User: The target is a MogA/MoaB family molybdenum cofactor biosynthesis protein from Tetragenococcus halophilus: MLPDDKEQLIKAMKRICDQKNADLILTTGGTGLAPRDCMPEATQAVGQRNVPGISEAMRNFSMQITKRSMLSRGVSVIRHQTLIINLPGSPKAVEESLTYIIDQLPHAIGLIQDRQNEAYKH

The starting binder is a nanobody: QVQLVESGGGLVQSGDSLRLSCTASGRTFNIFIMGWYRQAPGKRRELVADIFSSGRKKYADSVKGRFTISRDNTKDTVYLQMNSLKPEDTAVYYCNALILGTLRRYWGKGTQVTVSS

Folding the sequences together gives this model.
């Protein structure tokens, strides 16, 4: 990713969150150690609150497969009512990580959006 | 809503083959995984095979080489070809789908497979 790509990513993610166009944003790639890998920094610039447990769980799960997982810089954040999660770059790693966490995502989104109050149903 | 309907179960003899099928209907946008689990009496439900939307397949060690999973994305249908069946394969087989459009995992009602010795 180029520096202007980072700014474009930040702008796009903020727009989605601020307009409430999605409950969940999943990003793929850009989480490694290369100088151009900037997805975590873009994600943190967008986020208001961190959710380190999601990214820690994914890294810990992936460590059972390969020690290279310790080199991932992926993060998870909340902006307004949207959860943003960085996924790894390879299709296989995306499949494995998402399968591992997906059962928790509806509950997490419900908490973020305070869906305990049924009066706010759309 | 999403509904999974299995078919193809039955009573067979050791060494026989069966083919299970399962079709997803309803709000099935972006089916990430389809697969099969099984549960024998007194045991926990266990994975038999998964197939991802990418075509990548995973099998339980106990069925590798005997079972083949395949998927027809145009029909939202998954198949399990079960060859060289053994009495220990006796179980209720459940279809499973993980759908990204809903962020939910869905289960069929199950189909009984009984393998007599």
């Amino acid at each position: 990713m180029l520096p202007d790509d980072k700014e474009q990513l930040i702008k796009a993610m903020k727009r989605i969150c601020d307009q409430k166009n999605a409950d969940l944003i999943l990003t793929t790639g850009g989480t490694g150690l290369a100088p151009r890998d900037c997805m975590p920094e873009a994600t943190q610039a967008v986020g208001q609150r961190n959710v380190p447990g999601i990214s820690e769980a994914m890294r810990n799960f992936s460590m059972q497969i390969t020690k290279r997982s310790m080199l991932s810089r992926g993060v998870s954040v909340i902006r307004h009512q949207t959860l943003i999660i960085n996924l790894p770059g390879s299709p296989k790693a995306v499949e494995e990580s998402l399968t591992y966490i997906i059962d928790q995502l509806p509950h997490a989104i419900g908490l973020i959006q305070d869906r305990q109050n049924e009066a706010y149903k759309h | 809503q999403v509904q999974l309907v299995e078919s193809g179960g039955g009573l067979v003899q050791s060494g026989d083959s069966l083919r299970l099928s399962c079709t997803a209907s309803g709000r099935t946008f972006n089916i990430f995984i389809m697969g099969w689990y099984r549960q024998a009496p007194g045991k926990r439900r266990e994975l038999v095979a998964d197939i991802f939307s990418s075509g990548r397949k995973k099998y339980a060690d106990s069925v590798k080489g005997r079972f083949t999973i395949s998927r027809d994305n145009t029909k939202d249908t998954v198949y399990l070809q079960m060859n060289s069946l053994k009495p220990e394969d006796t179980a209720v087989y459940y279809c499973n789908a993980l759908i990204l459009g809903t962020l939910r995992r869905y289960w069929g009602k199950g189909t009984q497979v009984t393998v007599s010795s």

Where do they meet?

Advisor: Mostly along a helical stretch of the target. Its charged Lys92, Glu95 and Glu96 lie at one end, followed by Leu98, Thr99, Ile102, Asp103, Leu105, Pro106 and Ile109. Strand residues Leu24 and Leu26 and loop residue Asp23 complete the site. Numbering is sequential along each chain, with no antibody scheme. All structures and outcomes here come from computer prediction, not from experiment.

User: In CDR2, the binder's Ser54 hydrogen-bonds to the target's Glu95. What does aspartate in its place do?

Advisor: It is predicted to impair binding. The mutant has no reliable placement on the target, probably because a hydrogen-bond donor gives way to a carboxylate that repels the glutamate.

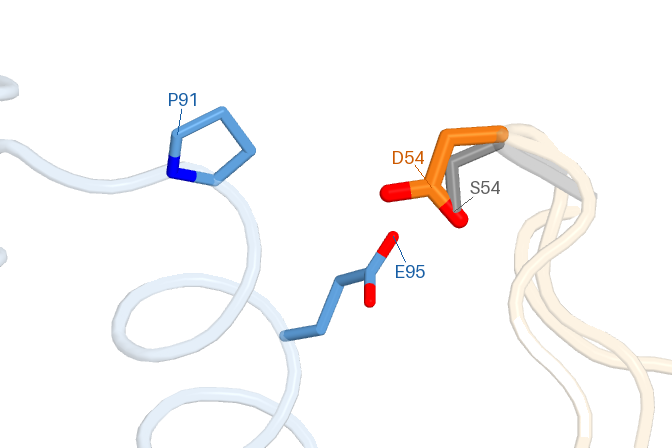
Aspartate in place of Ser54, overlaid on the earlier pose near target Pro91 and Glu95, with the old side chain gray, the new one orange and target residues blue. Each close-up shows one of several predicted models, with close polar atoms joined by dashes; the text goes by what most predictions agree on, which may be fewer bonds.

User: What about serine in place of Gly101, a CDR3 residue with no steady target contact?

Advisor: Predicted binding is about the same. Serine finds no lasting partner either, and the binder's Leu100 loses its contact with target Leu98. The working design, the best so far, remains the starting sequence.

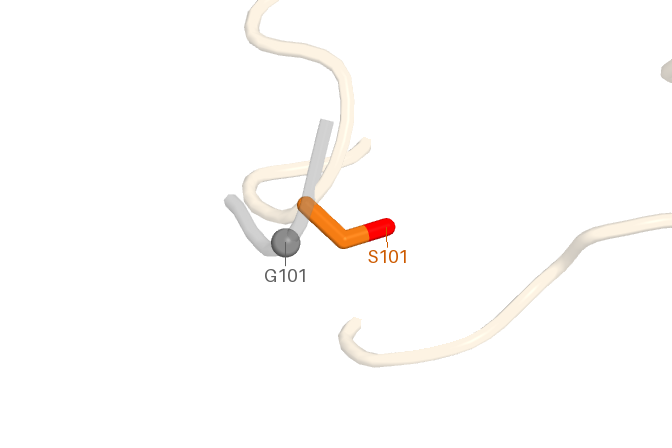
Serine in place of Gly101, with no target residue close enough to draw.

User: Suppose asparagine replaces the binder's Phe52, valine Leu103 and glutamine Arg104. Phe52 rests against target Glu95, Leu103 against Leu24, Ile102 and Pro106, and Arg104 grazes Pro106.

Advisor: This mutant is predicted to bind worse, and its pose is uncertain. Smaller side chains may leave too little packing surface, but no single swap can be blamed.

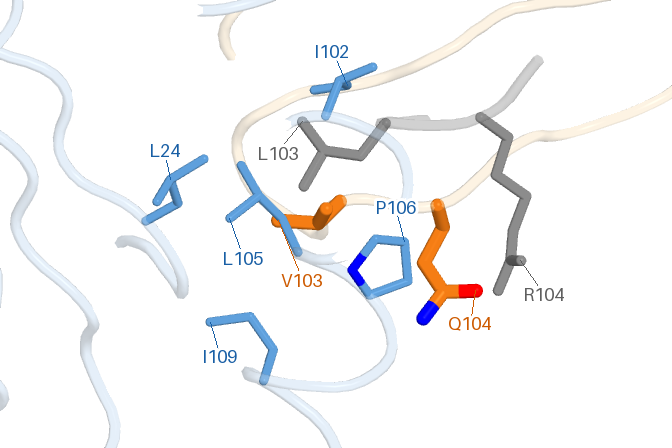
Valine in place of Leu103 and glutamine in place of Arg104, near target Leu24, Ile102 and Pro106.

User: The binder's Arg56 lies against target Lys92 and forms a salt bridge with Glu95. How does lysine fare there?

Advisor: The swap is computed to be unfavorable, with no dependable pose. Lysine keeps the charge, so the reach and multiple hydrogen-bond donors of arginine's flat guanidinium group probably matter.

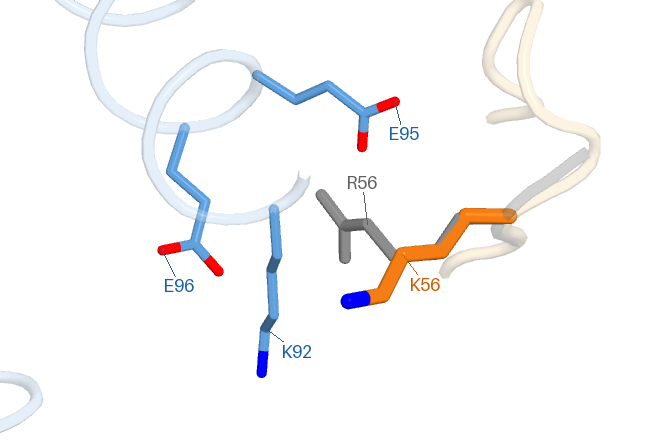
Lysine in place of Arg56, overlaid on the earlier pose beside target Lys92, Glu95 and Glu96.

User: And serine in place of the binder's Leu98, which touches target Ile102 from CDR3?

Advisor: Binding is predicted to be worse. No clear docking emerges; a small polar group probably cannot cover isoleucine as leucine does.

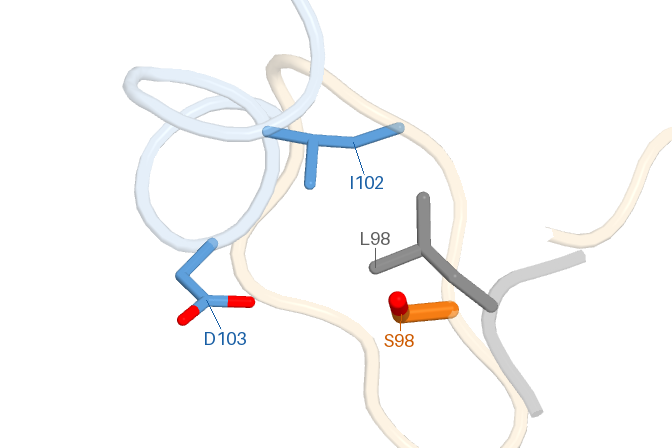
Serine in place of binder Leu98, overlaid on the earlier pose near target Ile102 and Asp103.

User: The binder's Leu100 sits against the target's Leu98. What happens with isoleucine?

Advisor: That is predicted to impair binding, and the complex is poorly defined. The two residues are the same size, so branching next to the backbone may be a poor fit here.

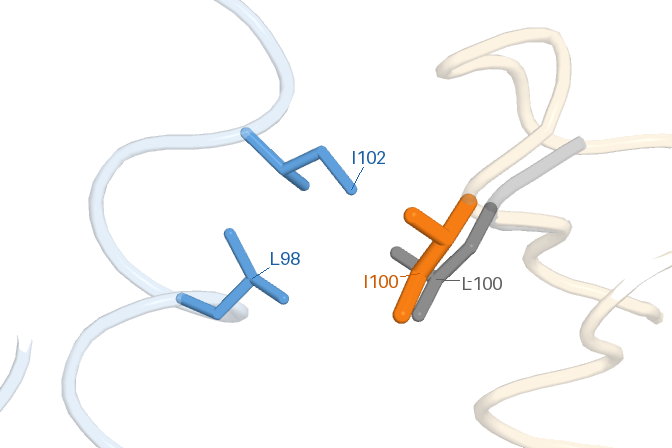
Isoleucine in place of Leu100, near target Leu98 and Ile102.

User: In CDR1, Phe32 contacts target Glu95 and Leu98. How about histidine in its place?

Advisor: The mutant is predicted to bind worse and lacks a trustworthy pose. Histidine's smaller, more polar ring is likely a poorer partner for leucine and the carbon stem of glutamate.

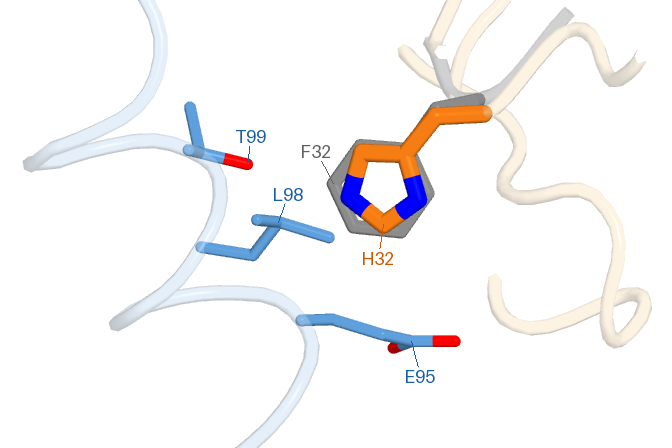
Histidine in place of Phe32, beside target Glu95, Leu98 and Thr99.

User: What does tryptophan do in place of the binder's Leu98, the residue against target Ile102?

Advisor: It is computed to be unfavorable, leaving the binder's position unresolved. Together with the serine result, this suggests room for a medium-sized hydrophobic side chain, but not a double ring.

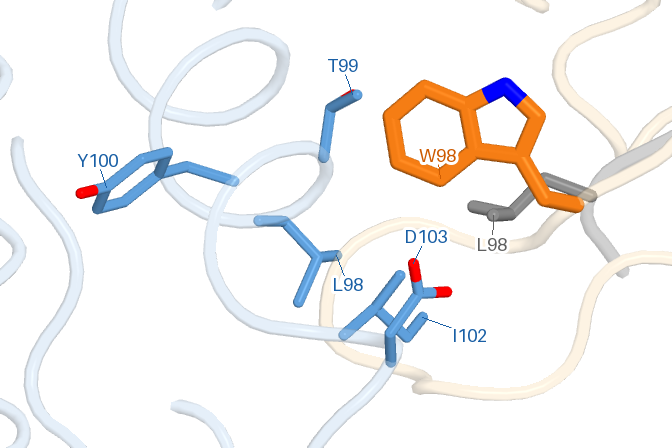
Tryptophan in place of binder Leu98, overlaid on the earlier pose near target Thr99, Ile102 and Asp103.

User: Take leucine in place of Phe32, tyrosine in place of Phe52 and leucine in place of Thr102. Both phenylalanines touch target Glu95, Phe32 also meets Leu98, and the threonine has no regular partner.

Advisor: Together they are predicted to impair binding, with no convincing pose. Losing one ring or adding a hydroxyl to the other could disturb the fit around Glu95, but the three effects cannot be separated.

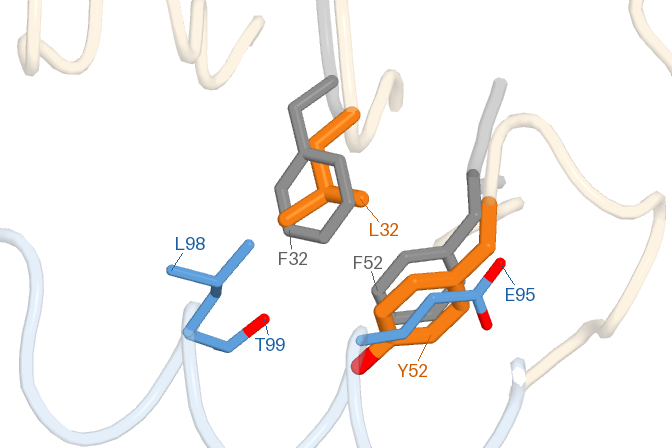
Leucine in place of Phe32 and tyrosine in place of Phe52, near target Glu95, Leu98 and Thr99.

User: The binder's Ile33 leans on target Thr99. What if it becomes lysine?

Advisor: Worse binding is predicted, and the docking is uncertain. The likely cost is a charge partly buried without an acidic partner.

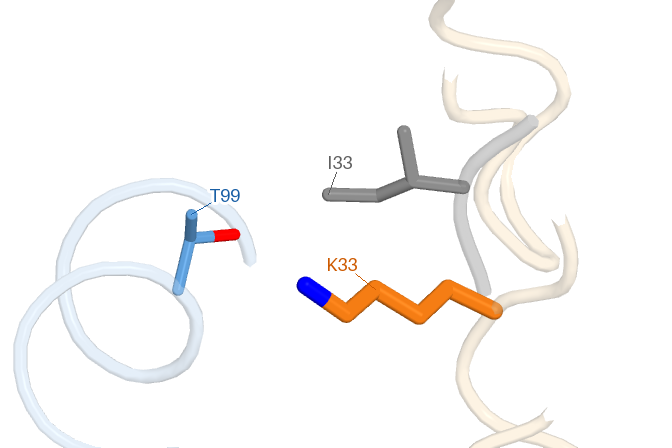
Lysine in place of Ile33, beside target Thr99.

User: And glutamine in place of Arg56, which meets the target's Lys92 and pairs with its Glu95?

Advisor: This swap is computed to be unfavorable, without a settled pose. Neutral glutamine cannot form a salt bridge. Since lysine also falls short, the position seems to need both arginine's charge and its shape.

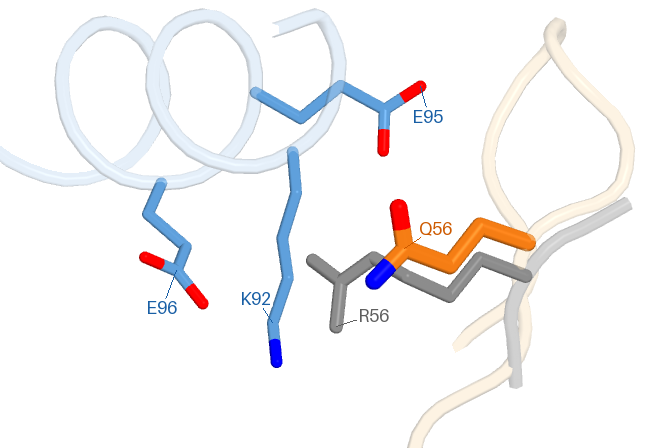
Glutamine in place of Arg56, near target Lys92, Glu95 and Glu96.

User: How does glutamine fare in place of Phe32, against target Glu95 and Leu98?

Advisor: It is predicted to bind worse, and no placement is reliable. As with histidine, a polar group seems a poor substitute for the broad hydrophobic ring.

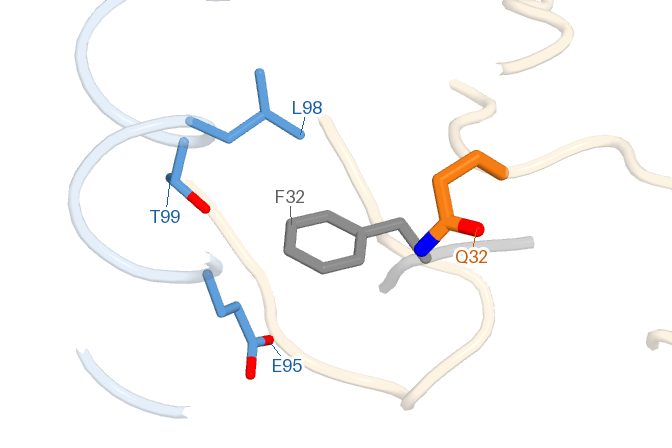
Glutamine in place of Phe32, near target Glu95, Leu98 and Thr99.

User: What about leucine in place of Ile33, which rests on target Thr99?

Advisor: That is predicted to improve binding, and the mutant becomes the working design. Leu33 only brushes Thr99, but the binder's Leu98 now packs against that threonine, and Arg56 brings its charge near the target's like-charged Lys92. Leucine may let its neighbors settle differently while keeping the spot nonpolar, as lysine does not.

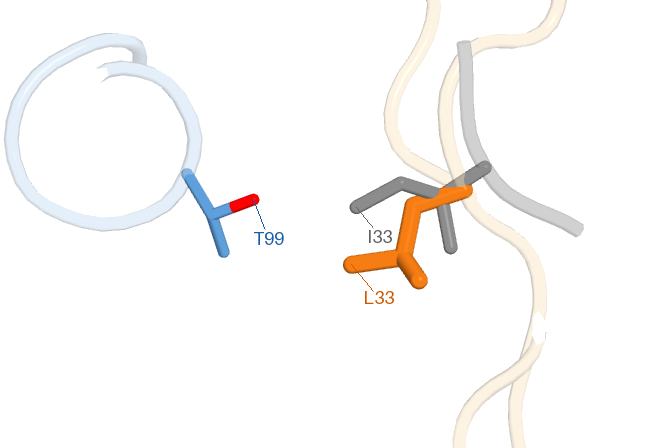
Leucine in place of Ile33, beside target Thr99.

User: Now aspartate replaces the binder's Ser53, isoleucine its Leu98 and methionine its Leu100. The serine has no steady contact. In the working design, the first leucine touches target Thr99 and Ile102, and the second target Leu98 and Ile102.

Advisor: This mutant is predicted to bind far better, so all three swaps carry forward. Ile98 keeps both partners, Met100 touches target Leu98, and Asp53 sits near the like-charged Glu95. The binder's Leu103 trades target Pro106 for Leu105, and its Arg105 now meets target Asp103. A better-seated CDR3 could explain the gain, but no one swap can take the credit, and the aspartate may merely be tolerated.

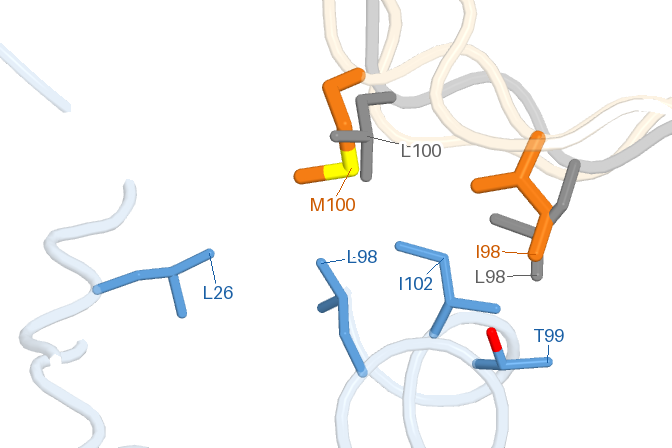
Isoleucine in place of binder Leu98 and methionine in place of Leu100, near target Leu26, Leu98, Thr99 and Ile102.

User: The binder's Leu103 now contacts target Leu24, Ile102 and Leu105. What does isoleucine do there?

Advisor: The swap is computed to be favorable and joins the working design. Ile103 keeps Leu24 and Leu105 and reaches Ile109, while the binder's Met100 picks up target Ile102. The two side chains probably share this hydrophobic patch more snugly.

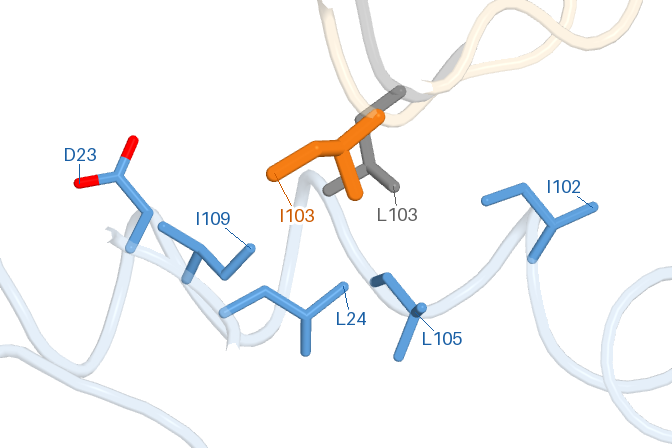
Isoleucine in place of Leu103, near target Leu24, Ile102, Leu105 and Ile109.

User: And aspartate in place of Phe29, a CDR1 residue without a consistent target contact?

Advisor: Better binding is predicted, so Asp29 is kept. It makes no steady contact either, and the contacts do not explain the gain.

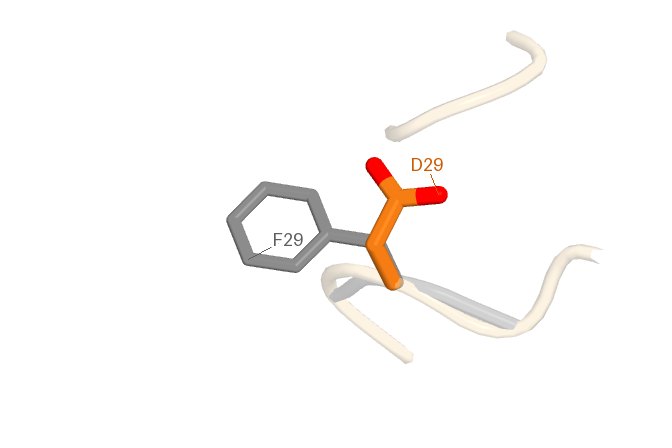
Aspartate in place of Phe29, with no target residue near enough to show.

User: Consider leucine in place of Ile98, phenylalanine in place of Met100 and leucine in place of Ile103. On the target, the first touches Thr99 and Ile102, the second Leu98 and Ile102, and the third Leu24, Leu105 and Ile109.

Advisor: The combination is predicted to impair binding greatly. The binder's Leu98 keeps the same partners, but Phe100 exchanges target Leu98 for Leu26, and Leu103 meets Leu24, Ile102 and Pro106. The binder's Arg105 loses its packing and salt bridge with target Asp103. CDR3 appears to shift, though the cost cannot be assigned to one swap.

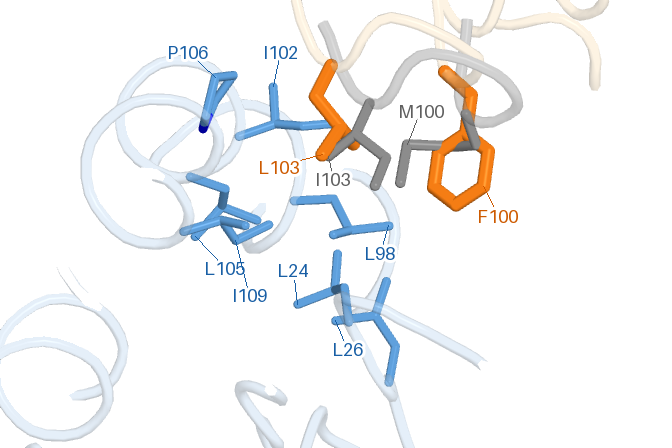
Leucine in place of Ile103 and phenylalanine in place of Met100, near target Leu24, Leu26, Ile102 and Pro106.

User: What about leucine in place of Ile98, phenylalanine in place of Ile103 and lysine in place of Arg104? Ile98 covers target Thr99 and Ile102, Ile103 covers Leu24, Leu105 and Ile109, and Arg104 lies on Pro106.

Advisor: That mutant is predicted to bind far worse, with no credible pose. Reshaping three CDR3 contacts at once may spoil the loop's fit, but their shares are unknown.

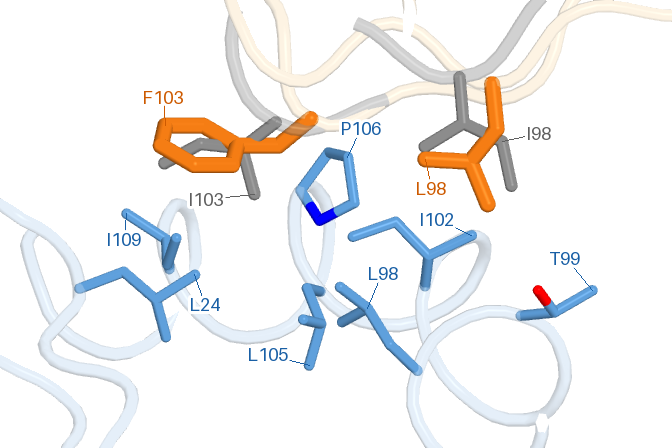
Phenylalanine in place of Ile103 and leucine in place of Ile98, near target Leu24, Thr99, Ile102 and Leu105.

User: And phenylalanine alone in place of Ile103, against target Leu24, Leu105 and Ile109?

Advisor: It is computed to be unfavorable, though less so than the triple swap. Phe103 retains only Leu24, and the binder's Met100 loses target Ile102. The rigid ring probably cannot nestle where isoleucine does.

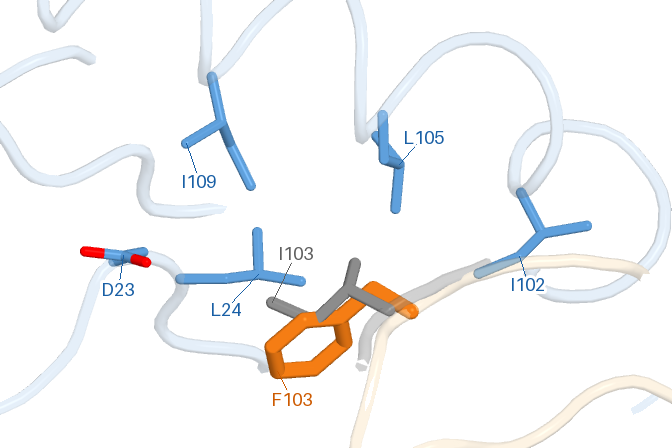
Phenylalanine in place of Ile103, near target Leu24, Ile102, Leu105 and Ile109.

User: Which design is best overall?

Advisor: The working design with Asp29, Leu33, Asp53, Ile98, Met100 and Ile103, which has a confidently modelled interface and is predicted to bind far better than the start: QVQLVESGGGLVQSGDSLRLSCTASGRTDNIFLMGWYRQAPGKRRELVADIFDSGRKKYADSVKGRFTISRDNTKDTVYLQMNSLKPEDTAVYYCNAIIMGTIRRYWGKGTQVTVSS

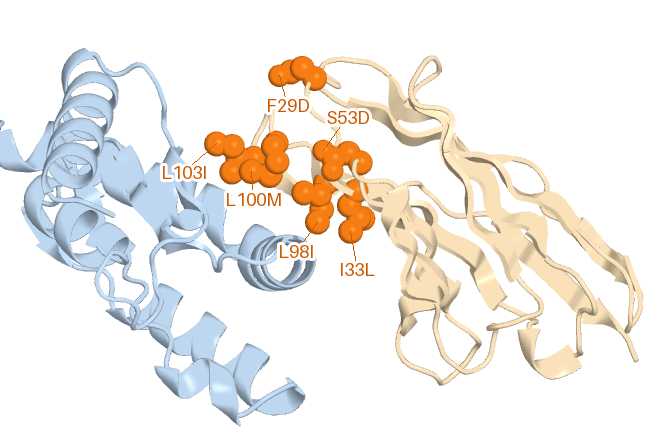
The whole final complex, with the target pale blue, the binder pale orange and side chains that differ from the start as orange spheres.

User: So what does this target want from a binder?

Advisor: Around the target's Glu95, the predictions favor keeping the binder's Phe32 and Phe52 for packing, Ser54 for a hydrogen bond, and Arg56 for salt bridges to Glu95 and Glu96. Phe52 is less certain, since it changes only alongside other swaps. Leucine is preferred at nearby position 33.

Over the target's hydrophobic patch, they favor medium-sized, nonaromatic side chains: Ile98 on Thr99 and Ile102, Met100 on Leu98 and Ile102, and Ile103 on Leu24, Leu105 and Ile109. Of those three, only Ile103 is supported by a swap of its own. At the edge, the binder's Arg104 rests on target Pro106, while its Arg105 pairs with Asp103 and hydrogen-bonds to the backbone of Thr99.

In the binder, the predictions argue against polar residues at 32, lysine at 33, aspartate at 54, lysine or glutamine at 56, serine or tryptophan at 98, isoleucine at 100 and phenylalanine at 103. Shape seems to count as much as hydrophobicity, since leucine and isoleucine are not interchangeable here.